# Refining a nanobody against a DUF5659 protein

The surface this nanobody covered combined a short strand and its adjoining loop with nearby stretches of helix. The strand offered backbone groups for hydrogen bonding, while the helices presented hydrophobic side chains flanked by lysine and arginine. The target was a DUF5659 domain-containing protein from Pseudomonadota, and the sequence used may represent just one domain of it.

Target sequence: MKQNICTSDIVLAATLKVQGFQLDRIEKQGNRGIFHFPDVPRSTIQDFDLGKCLVEPAEFNNAIKALTTATRRII

Starting nanobody: QVQLQESGGGLVQAGGSLRLSCAASGSVSYIDLLTWYRQAPGKQREWVATMLEGMRPQYASSVEGRFTLSRDNAKNTVYLQMNSLKPEDTAVYYCNLDYNGDDYWGQGTQVTVSS

Residues are numbered sequentially along each chain, without an antibody numbering scheme. Every structure and binding outcome here is a prediction, with no affinity measurement behind it.

In the starting model, the binder's CDR2 loop lay along the target's strand, around Leu23 to Ile26, while CDR1 and CDR3 met the helix carrying Thr69 and Arg73. Each step altered the current lead, the best design up to that point, and was judged against it.

## Step 1: Leu33 to Tyr and Asp98 to Glu

Changing Leu33 to Tyr in CDR1 and Asp98 to Glu in CDR3 gave a far poorer predicted binder. Leu33 had rested against the target's Thr69 and Ala70, and Asp98 had hydrogen bonded to Thr69. The variant could not be placed reliably on the target. Both substitutions put larger side chains beside the same helix, so crowding was possible, but neither could be blamed individually. Both were dropped.

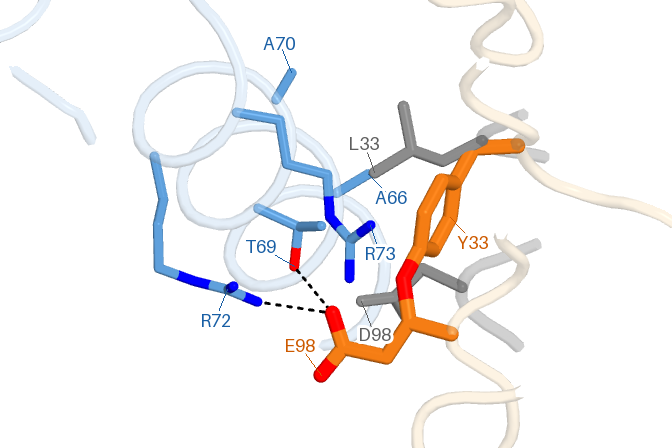
Leu33 to Tyr and Asp98 to Glu near the target's Thr69, Ala70 and Arg73, with old side chains in gray, new ones in orange and target residues in blue. These views use one predicted model apiece and draw its polar contacts as dashes; the text counts only contacts that most of the models share.

## Step 2: Thr50 to Asn

Thr50 to Asn, in CDR2, was predicted to impair binding severely. Threonine had leaned against the target's Ile74, and with asparagine no dependable arrangement of the complex emerged. Trading a methyl-bearing side chain for a polar amide probably suited that hydrophobic neighbor badly. The starting design remained the current lead.

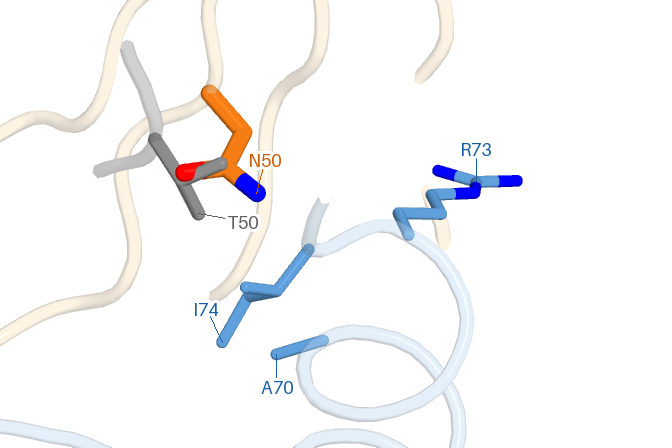
Thr50 to Asn beside the target's Ala70, Arg73 and Ile74.

## Step 3: Glu53 to Asp

Shortening CDR2's Glu53 to Asp left predicted binding about the same. Either residue only grazed the target's Lys17. Opposite charges can attract, but neither acid formed a salt bridge here, which may explain why length mattered so little. Glu53 stayed.

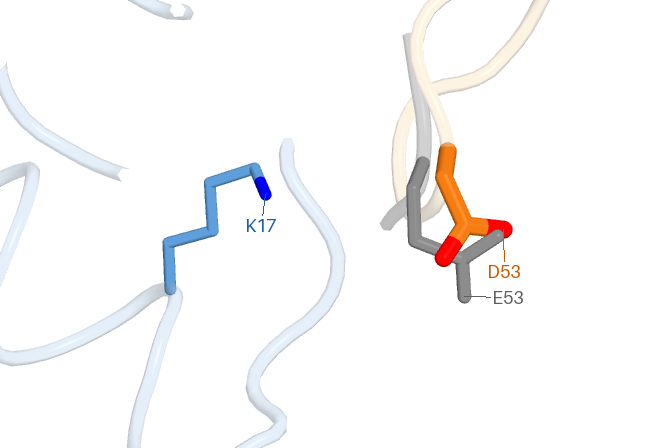
Glu53 to Asp near the target's Lys17.

## Step 4: Asp32 to Thr and Arg56 to Asn

With Asp32 to Thr in CDR1 and Arg56 to Asn in CDR2, the design was expected to be a stronger binder. Asp32 had formed a salt bridge with the target's Lys17, whereas threonine made no lasting contact. Arg56 also gave up a salt bridge, to the target's Asp24, but asparagine hydrogen bonded to both Gln22 and Asp24 and preserved the backbone pairing with Leu23. Elsewhere, the binder's Thr35 gained a hydrogen bond to Arg73, and its Trp47 lost touch with Ile75.

A compact amide may fit the strand edge better than a long, flexible arginine, although the credit could not be divided between the substitutions. Both were carried into the new lead.

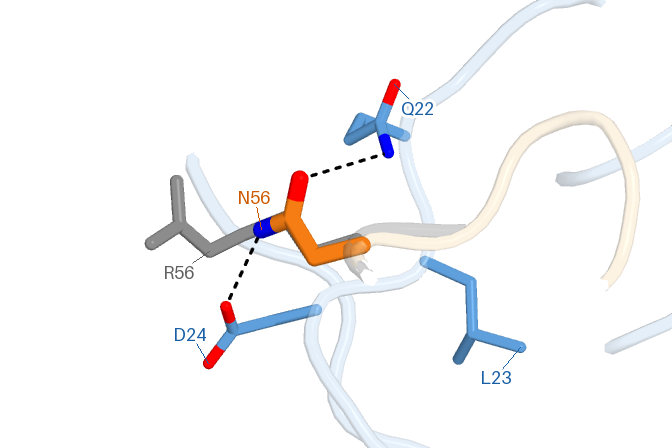
Arg56 to Asn alongside the target's Gln22, Leu23 and Asp24.

## Step 5: Gln58 to Met

Replacing Gln58 with Met in CDR2 brought a large predicted loss. Glutamine had nestled among the target's Arg25, Ile26 and Ile74 while hydrogen bonding to the Ile26 backbone. The methionine variant had no trustworthy placement. Methionine has similar reach but lacks the amide, suggesting that the hydrogen bond mattered more than extra hydrophobicity. Gln58 was retained.

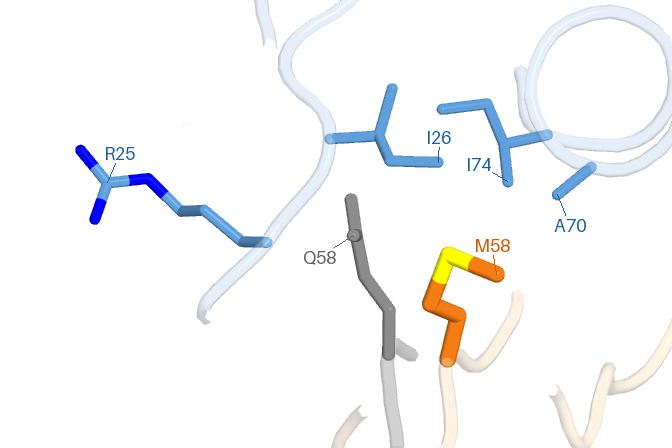
Gln58 to Met with the target's Arg25, Ile26, Ala70 and Ile74.

## Step 6: Leu33 to Glu

The design with Leu33 changed to Glu ranked far worse. In the current lead, this CDR1 leucine lay against the target's Thr69; with glutamate, the binder's position became uncertain. Covering a charged group against a largely nonpolar patch is costly, and that cost probably outweighed any attraction to nearby Arg73. The substitution was discarded.

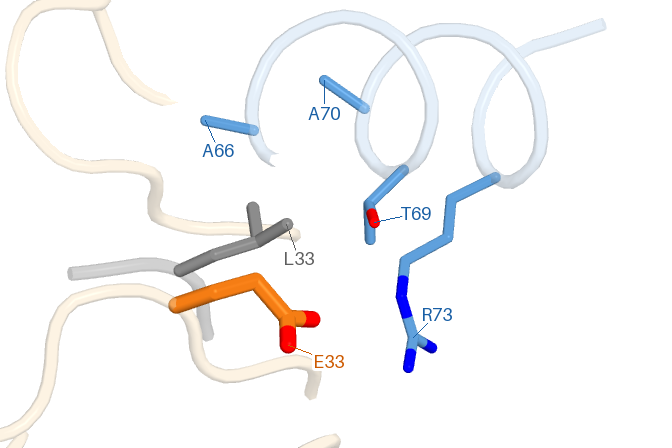
Leu33 to Glu facing the target's Ala66, Thr69, Ala70 and Arg73.

## Step 7: Asp98 to Ala

Trimming Asp98 to Ala in CDR3 produced a poorer predicted binder. Aspartate had sat against the target's Thr69 and hydrogen bonded to it, while alanine merely brushed Thr69 and Arg73. The binder's Thr35 also lost its hydrogen bond to Arg73, though Trp47 regained contact with Ile75. The carboxylate seemed to help organize the polar contacts along this helix, and Asp98 was kept.

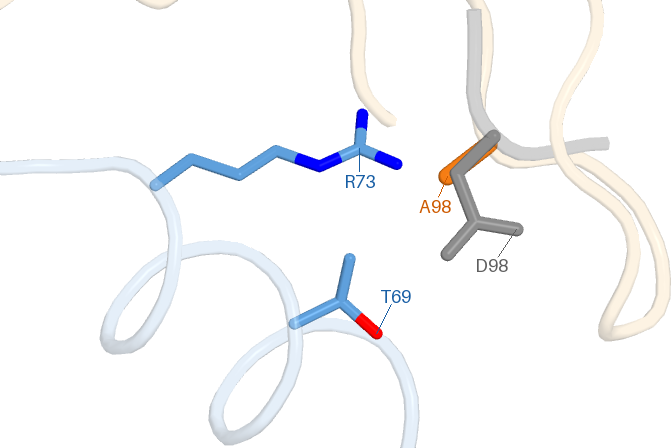
Asp98 to Ala near the target's Thr69 and Arg73.

## Step 8: Gly54 to Ser

Gly54 to Ser, in CDR2, was predicted to impair binding. Glycine's backbone had hydrogen bonded to the target's Gln22 and Leu23, and serine kept only the Leu23 bond. The binder's Thr50 also slipped off Ile74, while Trp47 picked up Ile75. Glycine can adopt backbone shapes that other residues resist, so even a small side chain may have disturbed the loop. The current lead was unchanged.

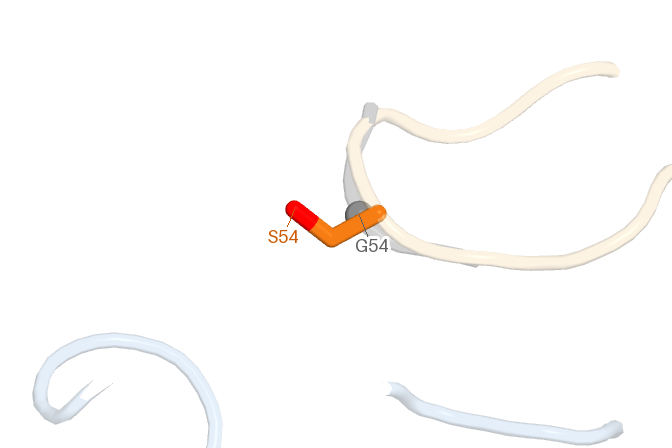
Gly54 to Ser in the binder, with no target residue close enough to be drawn.

## Step 9: Leu33 to Ala

Cutting Leu33 back to Ala gave a design expected to be a much weaker binder. Leucine had reached from CDR1 to the target's Thr69, but the alanine variant yielded no convincing complex. Alanine is nonpolar too, so the likely problem was too little bulk to cover the helix surface. It was not adopted.

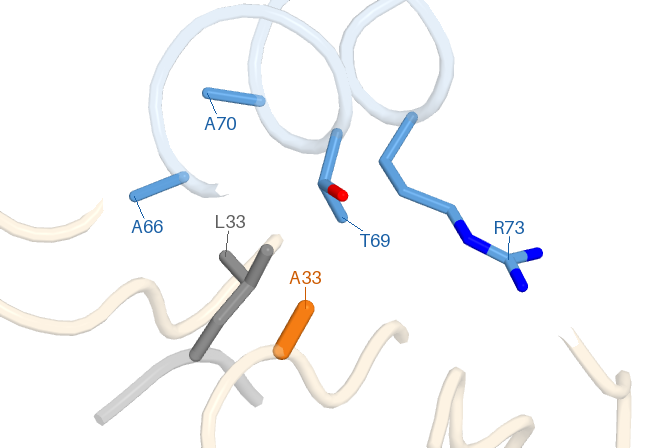
Leu33 to Ala opposite the target's Ala66, Thr69, Ala70 and Arg73.

## Step 10: Asn56 to Pro

Exchanging CDR2's Asn56 for Pro resulted in a predicted loss. Proline still touched the target's Asp24, but the hydrogen bonds to Gln22, Asp24 and the Leu23 backbone disappeared. The binder's Thr35 also came away from Arg73. Proline has neither a polar side chain nor a backbone NH, which plausibly made it a poor partner for a strand that both arginine and asparagine had paired with. Asn56 remained.

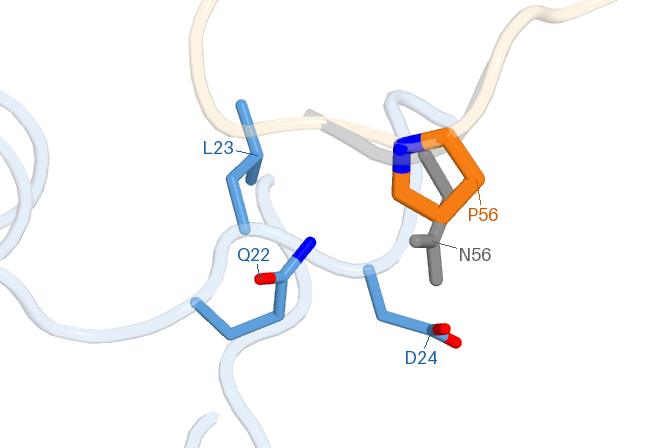
Asn56 to Pro beside the target's Gln22, Leu23 and Asp24.

## Step 11: Thr50 to Ile

Thr50 to Ile was predicted to improve binding. Where threonine had met only the target's Ile74, isoleucine extended from CDR2 to Ala70 and Arg73 as well. In exchange, the binder's Trp47 lost contact with Arg73, and its Gln58 with Ile74.

Isoleucine keeps threonine's branched shape but replaces the hydroxyl with hydrocarbon. Together with the asparagine result, this pointed to a site that preferred a nonpolar side chain. Ile50 became part of the current lead.

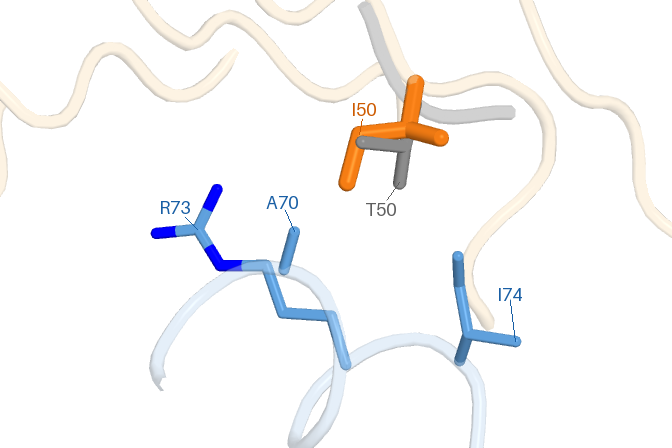
Thr50 to Ile against the target's Ala70, Arg73 and Ile74.

## Step 12: Gln58 to Asp

Changing Gln58 to Asp made a much poorer predicted binder. Glutamine's contact with the target's Arg25 and its hydrogen bond to the Ile26 backbone vanished, leaving aspartate only faintly in touch with Ile74. The binder's Asn56 also loosened its hold on Gln22 and Asp24. New contacts, from Leu33 to the target's Ala70 and from Trp47 to the Arg73 backbone, did not compensate.

Methionine had offered length without the amide, and aspartate offered polarity with less reach and no hydrogen bond donor. This CDR2 position apparently needed both length and amide, so Gln58 stayed.

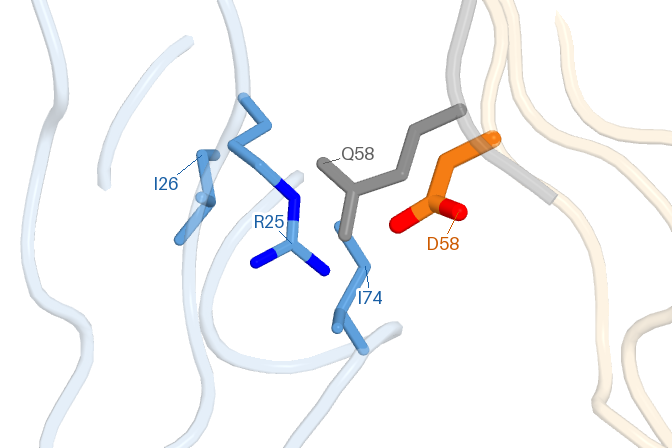
Gln58 to Asp near the target's Arg25, Ile26 and Ile74.

## Step 13: Leu33 to Phe

Leu33 to Phe delivered a large predicted gain. Leucine had contacted only the target's Thr69, whereas the phenyl ring spread from CDR1 across Ala66, Thr69, Ala70 and Arg73. The binder's Leu52 also reached Ala66, while Ile50 gave up Ala70. Phe33 was carried forward.

The target's small alanines probably left room for a broad, nonpolar ring, a reading consistent with the predicted losses for alanine and glutamate at position 33. Tyrosine differs from phenylalanine only by a hydroxyl, but it had been tried together with Asp98 to Glu and on an earlier lead, so its result could not be pinned on that group.

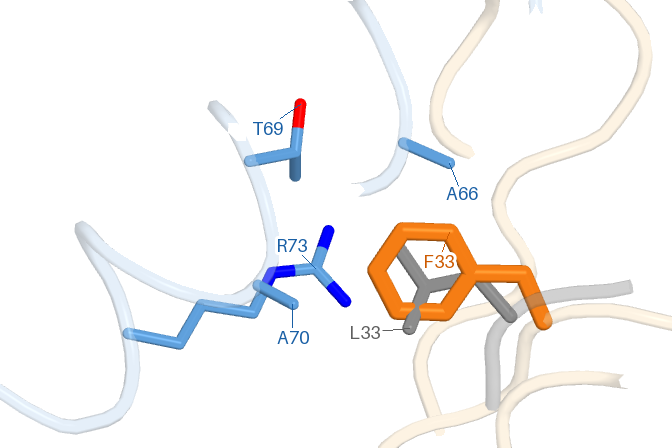
Leu33 to Phe over the target's Ala66, Thr69, Ala70 and Arg73.

## Step 14: Asn96 to Gln

Lengthening Asn96 to Gln in CDR3 made little difference to predicted binding. Both amides hydrogen bonded to the target's Arg73. That arginine's salt bridge shifted from the binder's Asp103 to Asp98, and its contact with Phe33 was lost. The flexible arginine seemed able to swap partners at little net cost, and Asn96 was retained.

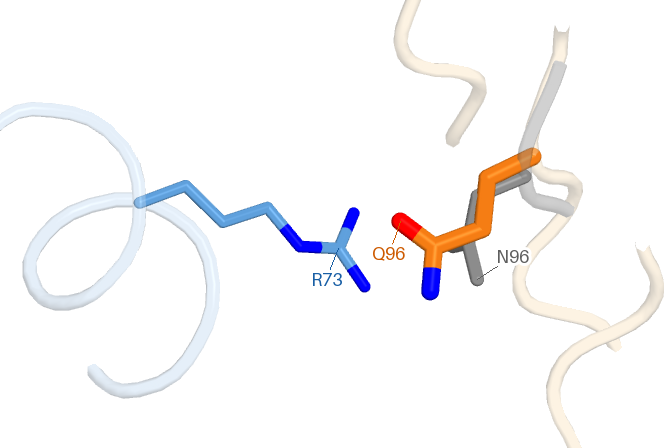
Asn96 to Gln next to the target's Arg73.

## Step 15: Glu53 to Asp

Glu53 to Asp, now made in the updated lead, again ranked about the same. By this point the CDR2 residue hydrogen bonded to the target's Lys17 through its backbone, which either acid could do equally well. The substitution was not kept.

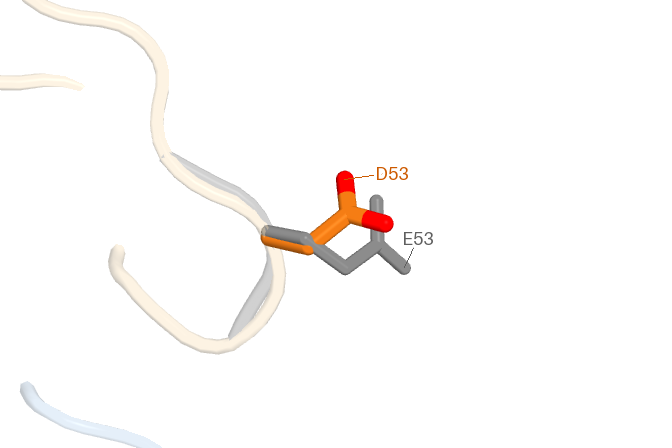
Glu53 to Asp in the binder, with no target residue near enough to appear.

## Step 16: Met55 to Ser

Swapping CDR2's Met55 for Ser was predicted to impair binding sharply. Methionine had lain against the target's Leu23 and Ile26. Serine stayed beside Leu23 and added a hydrogen bond to its backbone, but fell short of Ile26. The binder's Leu52 lost Ala66, while Gln58 regained Ile74. The new hydrogen bond was apparently a poor trade for hydrophobic filling, and Met55 was kept.

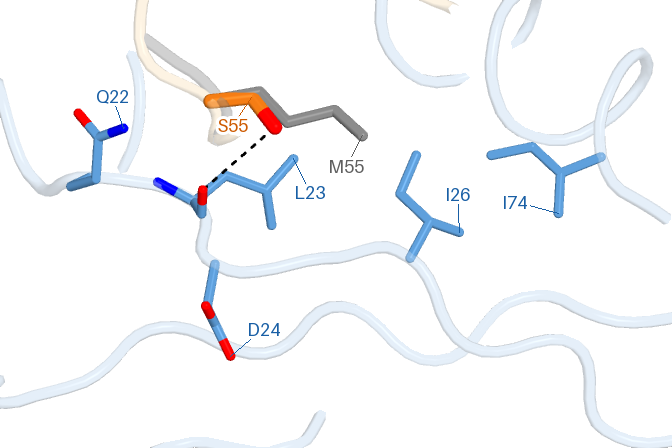
Met55 to Ser among the target's Gln22, Leu23, Asp24, Ile26 and Ile74.

## The resulting nanobody

The best design overall came from step 13 and carried Asp32 to Thr, Leu33 to Phe, Thr50 to Ile and Arg56 to Asn. It was a far better predicted binder than the starting nanobody, with a confidently modelled interface.

Final nanobody: QVQLQESGGGLVQAGGSLRLSCAASGSVSYITFLTWYRQAPGKQREWVAIMLEGMNPQYASSVEGRFTLSRDNAKNTVYLQMNSLKPEDTAVYYCNLDYNGDDYWGQGTQVTVSS

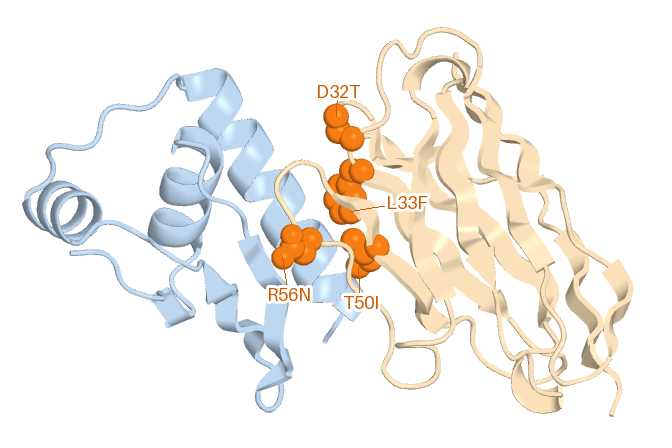
The whole final complex, with the target in pale blue, the binder in pale orange and side chains that differ from the start as orange spheres.

## What this target wants from a binder

Over the target's helix from Ala66 to Ile74, the predictions favored substantial nonpolar side chains: phenylalanine at binder position 33 and isoleucine at 50, with framework Trp47 also meeting Ile74. The target's Arg73 was held by the binder's Thr35, Tyr37, Asn96 and Asp103. Glutamine served about equally well at 96, while aspartate was preferred to alanine at 98.

Along the target's strand, the predictions favored glycine at binder position 54, a long hydrophobic residue such as methionine at 55, a backbone free to hydrogen bond at 56, as with asparagine, and glutamine at 58 to reach the Ile26 backbone. Position 53 accepted either acid, and the starting salt bridges from 32 and 56 could be given up together.

The changes to avoid, according to these predictions, were a tiny or acidic residue at 33, a polar amide at 50, serine at 54 or 55, proline at 56, and loss of the amide at 58.